# Reshaping an antibody interface against a DUF771 protein

The target, a DUF771 domain-containing protein (possibly a single domain of it): MAATVQVVIDETYLQKEVSRQVNERLADMGIGTWWDMKRLQYETSRSYDWLIEYVICDPRVQKFAKQKNNRWLFKAKEMKEFLNKYFEEL

The starting antibody Fv: VH: EVQLVESGGGLVQPGKSLKLSCEASGFSISRRLMHWVRQAPGRGLESVAYIFDYAGIQKYADAVKGRFTVSRDNAKNLLFLQMNILKSEDTAMYYCARLTHLGNYWGQGTMVTVSS VL: DIQMTQSPSSLPASLGDRVTINCQASQDVGYLLNWYQQKPGKAPKLLIYYADNLEDGVPSRFSGSGSGRDSSFTISSLESEDIGSYYCQQRLEMRYTFGPGTKLEIK

Co-folded model of the target and the binder:
């Protein structure tokens, strides 16, 4: 006597799990509305102190950067645009 | 050679005001986060305030909030600490400083003594 | 504000001893922690940045370790020139606060 087991894939569950994992990967990559300092360090390969003095203290950055609860927050799109311009100024 | 030179310290009575200055040379304070740090005689280091460049972003120790104001003149490479309503607890050596590993610079300090 | 504590507050030690000073922050500061030496009558001097990076010109007998809320500073073999006070400093909150200090004395 052989028992056969069929696995029925719930497409709704699978879609939710795939979406969750994609969102986690995007969050891990820092592709979102806001970046934190860890993401900014990753994207620029610069130290915390370098970023404070050369990026955060730049007047162009001040309108899309803030510190809340001892954490830096940046508007991701604006920071990326700034960094692209800053690269050309180097 | 990098140098930070504080001035304006002295003996002052409680309730009075004093303005400290810090002149930087060998580097520009423009675009630098600058600090005031104090040390009461025989005591540890206490961060008093910091100031960003153009952002107008400043933060103060609770003990000095509302009484002290930090400001800067980037063109003259000067940092200031306006100290109002001085108390005996404000007696300390006052240092100006840049506190990053890209440049960790301290002045020799200026002594402020608040005594009747 | 992020409060910093240090232990011990006073540390008598003999030449050649291994000396360890501990620092604790009131919240997780990651690796954003410095160590300073202050000799009597002098301004503080940076020894260690980012918890475990030795500043240029600082002797290799000095080291730092730890992260988050707990860090330590070690002198592997104490020398007479190492007398002074030692301070940790958090670097997460931009008003960089210091520990209360540890006074290192030769017995």
């Amino acid at each position: 006597m052989a028992a056969t087991v069929q696995v029925v894939i719930d497409e709704t569950y699978l879609q939710k799990e795939v979406s969750r994992q994609v969102n986690e990967r995007l969050a891990d990559m820092g592709i979102g509305t806001w970046w934190d300092m860890k993401r900014l360090q990753y994207e620029t390969s610069r130290s915390y102190d370098w970023l404070i003095e050369y990026v955060i203290c730049d007047p162009r950055v001040q309108k899309f950067a803030k510190q809340k609860n001892n954490r830096w927050l940046f508007k991701a799109k604006e920071m990326k645009e700034f960094l692209n311009k800053y690269f050309e100024e180097l | 050679e990098v140098q930070l030179v504080e001035s304006g310290g002295g003996l002052v009575q409680p309730g009075k005001s004093l303005k400290l200055s810090c002149e930087a040379s060998g580097f520009s304070i423009s675009r630098r986060l600058m600090h005031w740090v104090r040390q009461a005689p025989g005591r540890g280091l206490e961060s008093v305030a910091y100031i960003f460049d153009y952002a107008g972003i400043q933060k103060y120790a609770d003990a000095v909030k509302g009484r002290f104001t930090v400001s800067r003149d980037n063109a003259k490479n000067l940092l200031f600490l306006q100290m109002n309503i001085l108390k005996s607890e404000d007696t300390a050596m006052y240092y100006c400083a840049r506190l990053t590993h890209l440049g960790n610079y301290w002045g020799q300090g200026t002594m402020v003594t608040v005594s009747s | 504000d992020i409060q910093m504590t240090q232990s011990p507050s006073s540390l008598p030690a003999s030449l050649g001893d291994r000396v360890t000073i501990n620092c604790q922050a009131s919240q997780d500061v990651g690796y954003l922690l410095n160590w300073y030496q202050q000799k009597p009558g002098k301004a503080p001097k940076l020894l260690i940045y980012y918890a475990d990076n030795l500043e240029d010109g600082v002797p290799s007998r000095f080291s730092g370790s730890g992260s988050g809320r707990d860090s330590s500073f070690t002198i592997s073999s104490l020398e007479s020139e190492d007398i002074g006070s030692y301070y940790c400093q958090q670097r997460l909150e931009m008003r960089y606060t210091f520990g209360p200090g540890t006074k290192l004395e030769i017995k």

Antibody residues carry the prefix H: for the heavy chain or L: for the light chain, and target residues have no prefix. Numbering runs sequentially along each chain. Nothing here comes from an experiment: the structures and all effects on binding are a model's predictions.

The site centres on a helical stretch bearing two acids, D49 and E53. At the start, L:R91 forms a salt bridge with D49, while H:R32 and H:R98 pair with E53. Nearby, I52, I56, C57 and the strand residue W72 make a hydrophobic patch under H:F52 and L:M94. The heavy chain extends to P59 and Q62, and the light chain to Y48 and the loop residue N70.

Each mutant is made from, and compared with, the working design, meaning the best one so far.

## CDR-H3 and the light-chain rim

Q: What does T to I at position H:100, in CDR-H3, do?

A: The calculation disfavors it, so threonine stays. H:T100 lies against D49 and E53, whereas the isoleucine mutant cannot be placed reliably on the target. Both side chains are branched, but isoleucine is larger and has no hydroxyl, which probably makes it a poorer neighbour for two carboxylates.

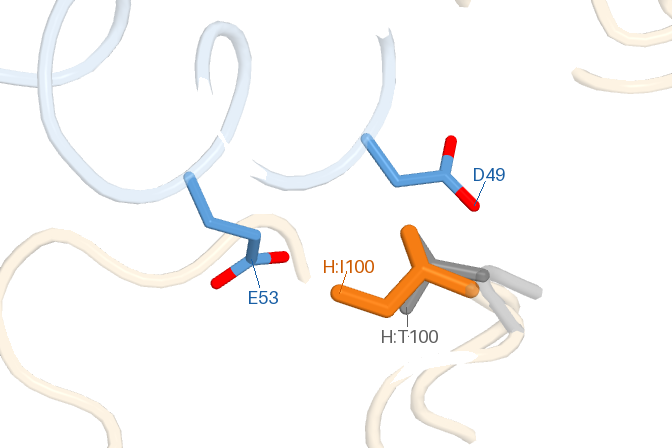
T to I at position H:100, with the old side chain in gray, the new one in orange, and target residues D49 and E53 in blue. The close-ups each come from a single predicted structure, whose polar contacts are dashed; only those that persist from model to model count as bonds in the text.

Q: What about A to V at position H:55, T to Y at position H:100 and M to T at position L:94 together?

A: This set is expected to hurt and is dropped. In the working design, H:A55 touches Q62, H:T100 meets the two acids, and L:M94 rests on I52 and W72. The mutant has no dependable pose. Extra bulk in the heavy chain or a shorter hydrophobic reach at L:94 could be responsible, but their effects cannot be separated.

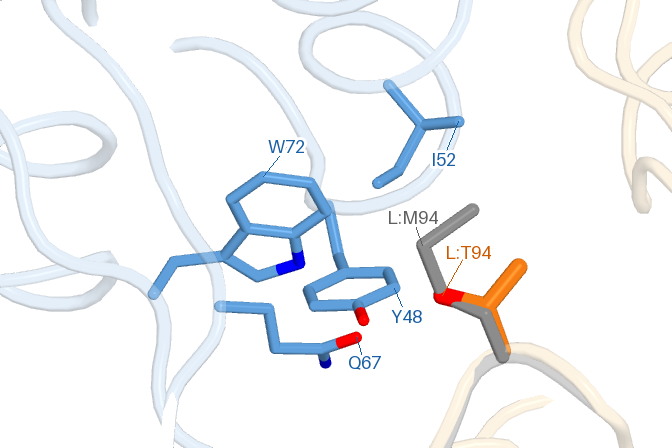
M to T at position L:94 near Y48, I52, Q67 and W72, with the mutant laid onto the earlier design's pose.

Q: How does G to D at position L:30, in CDR-L1, fare?

A: It is favored by the calculation and enters the working design. Glycine makes no lasting contact with the target, while aspartate forms a salt bridge with K38. The likely benefit is a complementary charge at a position with no side-chain contact to give up.

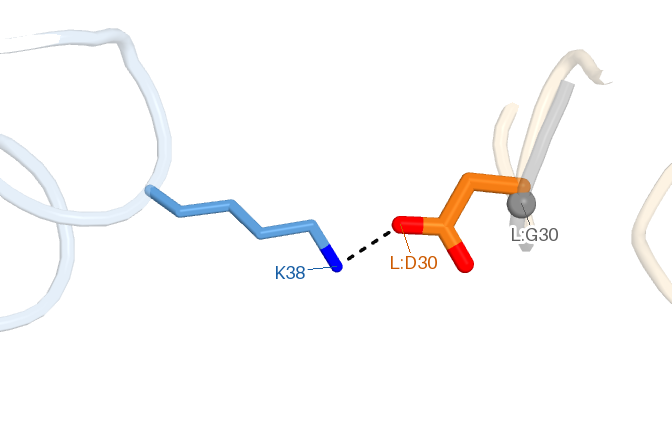
G to D at position L:30, shown with K38.

Q: What follows from Y to H at position L:50, in CDR-L2?

A: The replacement is expected to hurt, and tyrosine is retained. L:Y50 lies across S47, Y48 and D49 and hydrogen-bonds to the D49 backbone. With histidine, the model is unsure how the antibody sits. The smaller ring may be unable to cover that surface and reach the backbone as well.

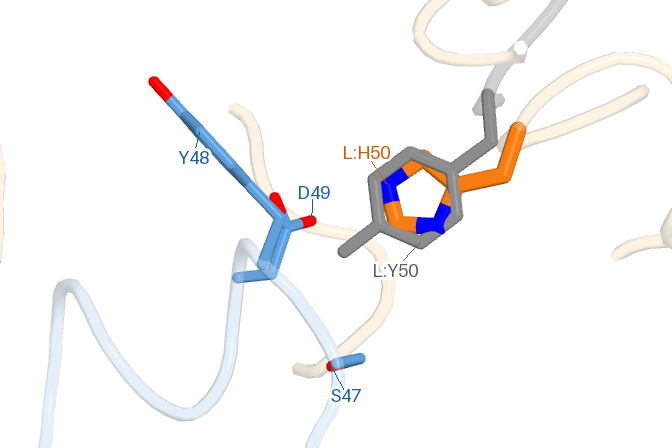
Y to H at position L:50 beside S47, Y48 and D49.

## Around the charges of E53, D49 and K38

Q: What is the effect of R to D at position H:98, in CDR-H3?

A: The calculation strongly disfavors it, so arginine remains. H:R98 forms a salt bridge with E53, and no trustworthy pose emerges for the mutant. Aspartate is shorter and carries the same charge as E53, so it presumably removes an attraction and may add repulsion.

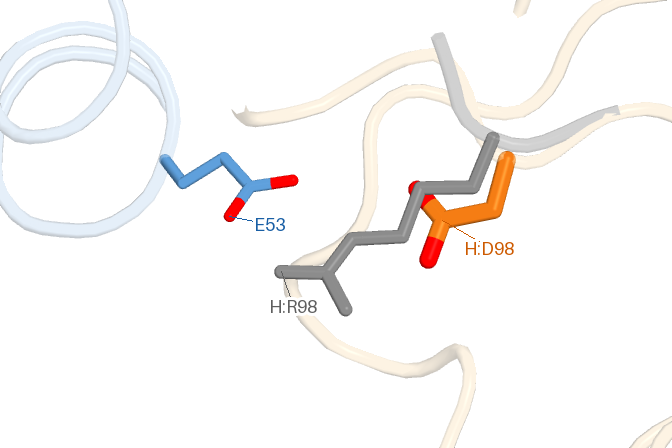
R to D at position H:98 near E53, with the mutant overlaid on the earlier design's pose.

Q: One mutant combines G to N at position H:56, I to L at position H:57, R to I at position L:91 and Y to R at position L:96. How does it compare?

A: The combination is expected to help, and all four replacements carry forward. In CDR-L3, L:R91 gives up its salt bridge with D49 and its backbone hydrogen bond to Y48, leaving an isoleucine that only grazes them. L:R96 takes over the bridge to D49 from a position where tyrosine has no steady contact. In CDR-H2, H:N56 comes just within reach of Q62, and H:L57 brushes it as isoleucine does.

Elsewhere, H:R32 gains a hydrogen bond to Y54 of the target, and the H:L33 backbone gains one to E53 as H:T100 loses its own. No single replacement can take the credit, but D49 notably keeps an arginine partner.

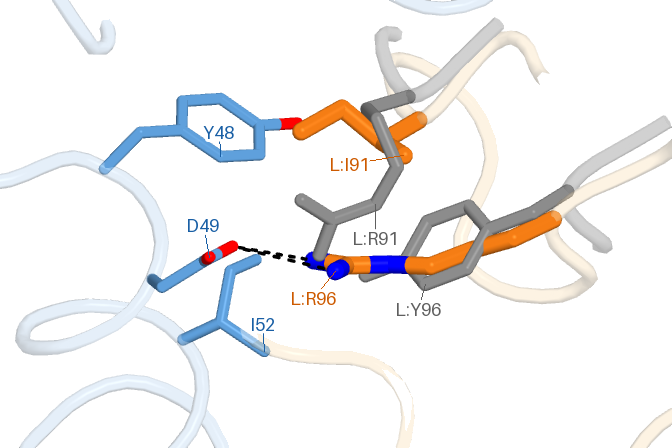
R to I at position L:91 and Y to R at position L:96, with Y48, D49 and I52.

Q: How does the model judge D to R at position L:30?

A: It is expected to hurt badly, and aspartate stays. L:D30 pairs with K38, while the arginine mutant has no well-defined placement. Together with the glycine comparison, this suggests that the position faces a positive part of the target and is best served by an acid.

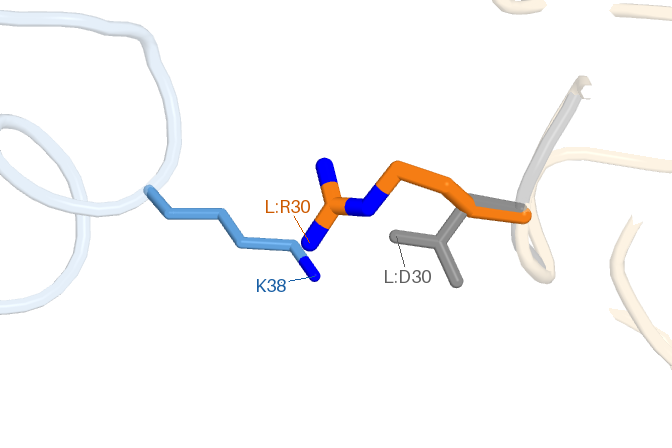
D to R at position L:30 near K38, with the mutant laid onto the earlier design's pose.

## Around the hydrophobic patch

Q: What happens with F to Y at position H:52, in CDR-H2?

A: The prediction is essentially unchanged, so the working design keeps phenylalanine. H:F52 sits against I56 and C57. Tyrosine keeps the C57 contact but exchanges I56 for a hydrogen bond to the E53 backbone. H:L57 also reaches C57, while L:E93 leaves N70 and L:M94 leaves I52. The gains and losses seem to cancel.

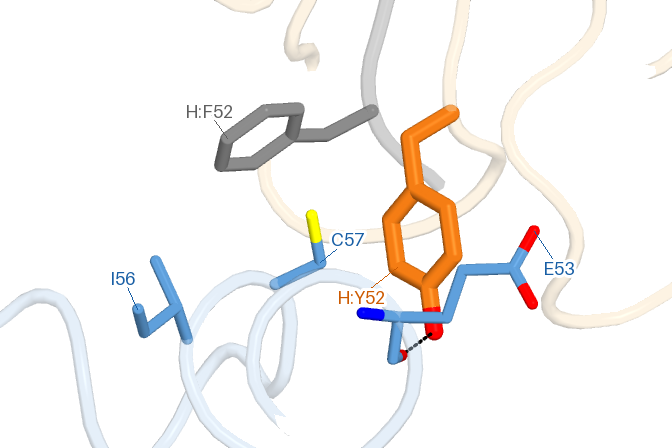
F to Y at position H:52 with E53, I56 and C57.

Q: What comes of R to Y at position H:32, Y to F at position H:54 and L to E at position L:92?

A: This mutant is heavily disfavored by the calculation and is set aside. Beforehand, H:R32 lies against the target's Y54 and hydrogen-bonds to it, and H:Y54 covers P59 and Q62. L:L92 touches N70 and bonds to Y48 through its backbone. The mutant's own contacts are too uncertain to read. Removing a positive charge and adding a negative one may suit the site's acidic centre poorly, though no replacement is tested alone.

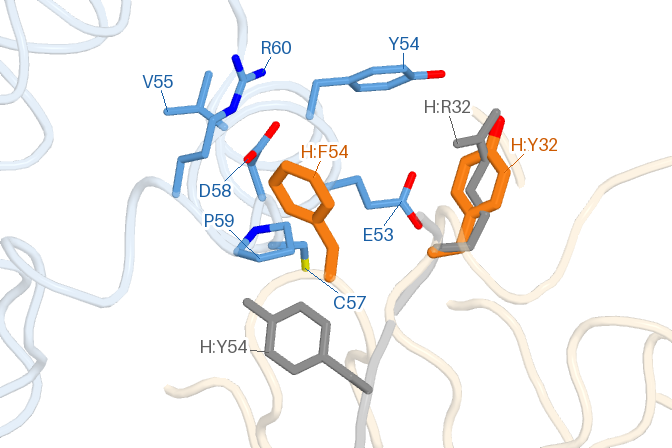
Y to F at position H:54 and R to Y at position H:32, laid onto the earlier design's pose beside the target stretch from E53 to R60.

Q: And L to F at position H:33, in CDR-H1?

A: It is expected to hurt a great deal, so leucine is kept. The backbone hydrogen bond from H:L33 to E53 gives way to ring contacts with I52, C57 and W72. H:R31 loses its salt bridge with D58, and H:R32 its hydrogen bond to Y54. In return, H:R31 meets P59, H:Y50 bonds to Q67, and H:T100 bonds to E53.

These exchanges do not readily explain so large a drop. The ring may push CDR-H1 out of a better arrangement, and added hydrophobic contact evidently does not guarantee a better prediction.

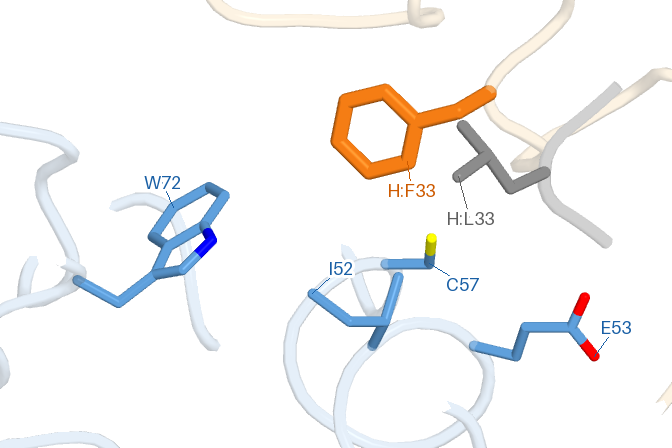
L to F at position H:33 among I52, E53, C57 and W72.

## The flanks near N70, P59 and Y48

Q: Where does E to T at position L:93, in CDR-L3, lead?

A: The calculation favors it, and it joins the working design. Both side chains rest on N70, so the contact changes lie elsewhere. L:D28 gains a salt bridge with R71, L:Q27 hydrogen-bonds to the N69 backbone, and H:L57 meets C57. A shorter, neutral residue may let neighbouring CDR-L1 settle against the target.

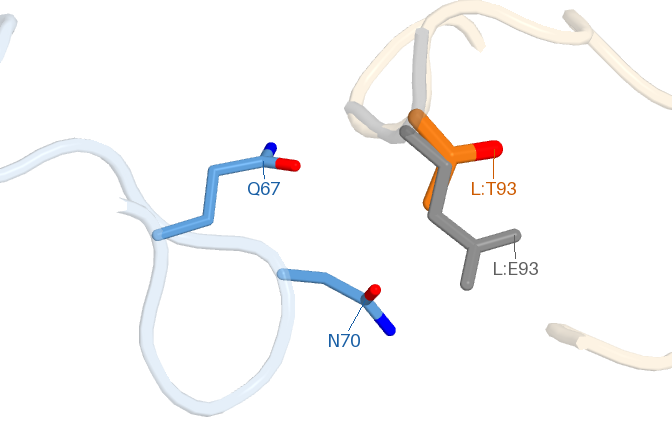
E to T at position L:93 with Q67 and N70.

Q: How does Y to W at position H:54, in CDR-H2, turn out?

A: The calculation has no real preference, and tyrosine stays. H:Y54 touches P59, whereas tryptophan contacts I56, C57, V61, Q62, A65 and W72 and hydrogen-bonds to the backbone of I56 and D58. However, H:R31 now approaches the like-charged R60, and the contacts just gained by L:D28, L:Q27 and H:L57 disappear. A closer local fit appears to be paid for across the interface.

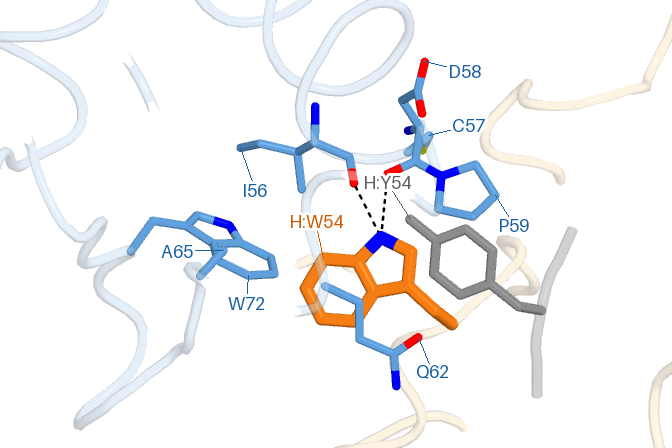
Y to W at position H:54 near I56, C57, D58, P59, Q62, A65 and W72, with the old binder laid onto the new pose.

Q: What does Y to W at position L:50 do?

A: The calculation sharply disfavors this mutant, and it is not kept. L:Y50 spans S47, Y48 and D49, here bonding to both the backbone and the side chain of D49. Tryptophan leaves the pose unresolved. Since a smaller and a larger ring both fare worse, tyrosine's particular shape and hydroxyl probably matter.

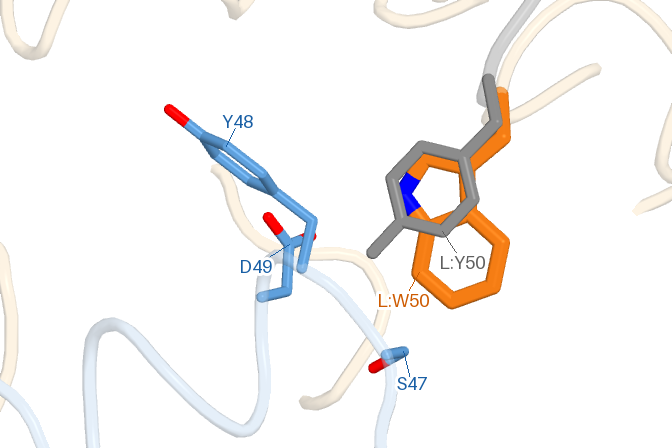
Y to W at position L:50 beside S47, Y48 and D49.

## The heavy-chain loops along D49 to C57

Q: What is the result of F to S at position H:52, T to S at position H:100 and H to T at position H:101?

A: Together they are expected to help, and all three are adopted. H:S100 hydrogen-bonds to E53, where threonine simply lies against the acids. H:T101 keeps histidine's packing and backbone bond with D49 and adds a side-chain hydrogen bond to it. H:S52 still touches C57 but no longer E53.

Farther off, H:R31 meets Y54 and bonds to Y86, and H:N56 bonds to the C57 backbone. L:D30 loses its bridge with K38, and L:Y50 loses its packing and side-chain bond with D49. Small hydroxyl-bearing residues plausibly fit the acidic helix better, although their individual shares are unknown.

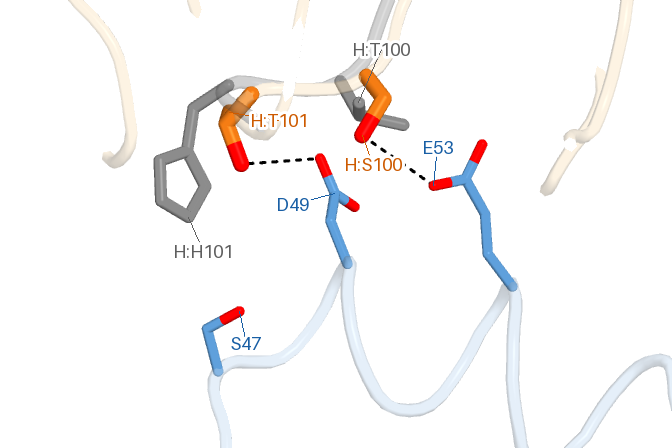
H to T at position H:101 and T to S at position H:100, with S47, D49 and E53.

Q: How do S to W at position H:52, Y to F at position H:54, N to L at position H:56 and Q to T at position L:27 fare together?

A: They are disfavored by the calculation, and none is retained. H:W52 extends beyond serine's C57 contact to I56 and W72, but H:F54 loses P59 and H:L56 lacks asparagine's bond to C57. L:T27 only skims N70, where glutamine bonds to both N69 and N70.

H:R31 trades Y54 and Y86 for a bridge with D58, and H:L33 loses its bond to E53, while L:D30 regains K38 and L:Y50 regains S47. The lost hydrogen bonds may outweigh these gains.

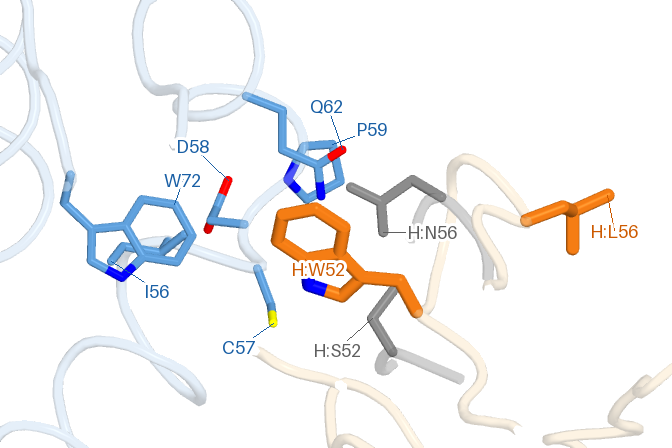
S to W at position H:52 and N to L at position H:56, with I56, C57, D58, P59, Q62 and W72.

Q: What about L to Y at positions H:33, H:57 and L:92, along with Y to T at position L:31?

A: The set is expected to hurt severely and is discarded. In the working design, the backbones of H:L33 and L:L92 bond to E53 and Y48 respectively. L:L92 also leans on R71, H:L57 touches C57 and Q62, and L:Y31 hydrogen-bonds to Q41. The model finds no convincing arrangement for the mutant. Crowding by the new rings would agree with the phenylalanine result at H:33, but any of the four replacements could contribute.

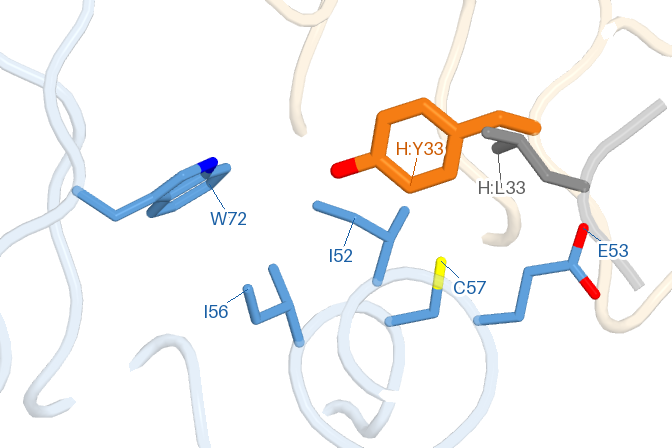
L to Y at position H:33 with I52, E53, I56, C57 and W72.

## The whole interface

The best design overall is the working design that results from adding H:S52, H:S100 and H:T101: VH: EVQLVESGGGLVQPGKSLKLSCEASGFSISRRLMHWVRQAPGRGLESVAYISDYANLQKYADAVKGRFTVSRDNAKNLLFLQMNILKSEDTAMYYCARLSTLGNYWGQGTMVTVSS VL: DIQMTQSPSSLPASLGDRVTINCQASQDVDYLLNWYQQKPGKAPKLLIYYADNLEDGVPSRFSGSGSGRDSSFTISSLESEDIGSYYCQQILTMRRTFGPGTKLEIK

It also carries H:N56, H:L57, L:D30, L:I91, L:T93 and L:R96 from earlier mutants. The calculation favors it over the start by a wide margin and is confident of its interface.

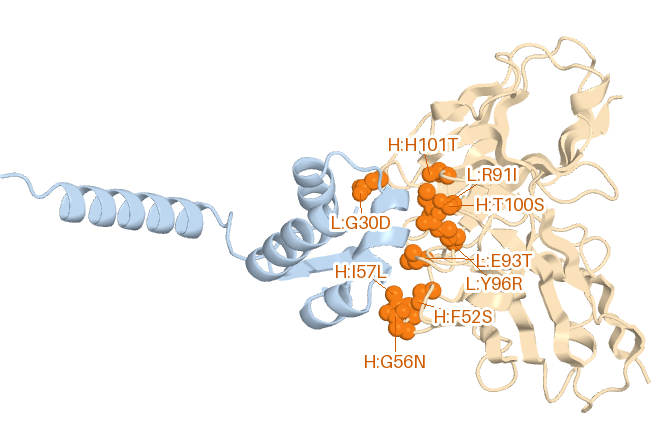
The whole final complex, with the target in pale blue, the binder in pale orange, and side chains that differ from the start as orange spheres.

At the acidic centre, the predictions favor arginines and small hydrogen-bond donors: H:R98 and H:S100 for E53, and L:R96 and H:T101 for D49. Beside them, they prefer tyrosine at L:50 and leucine at H:33. Nonaromatic hydrophobic side chains provide much of the packing, with L:M94 on I52, I56, C57 and W72, H:L102 on W50, and L:L32 on Y48.

At the rim, the predictions favor an acid at L:30, which ends up joining L:D28 at R71, and a small neutral residue at L:93. The favored design also holds its edges with polar groups, from L:Q27 to N69 and N70, L:Y31 to Q41, H:N56 to C57, and H:R31 to Y86.

The predictions argue against reversing the charge at H:98 or L:30, exchanging the ring at L:50 for histidine or tryptophan, and adding bulk at H:33 or H:100. Larger aromatics in CDR-H2 bring no predicted gain in these mutants, so extra packing there should be weighed against the polar contacts lost elsewhere.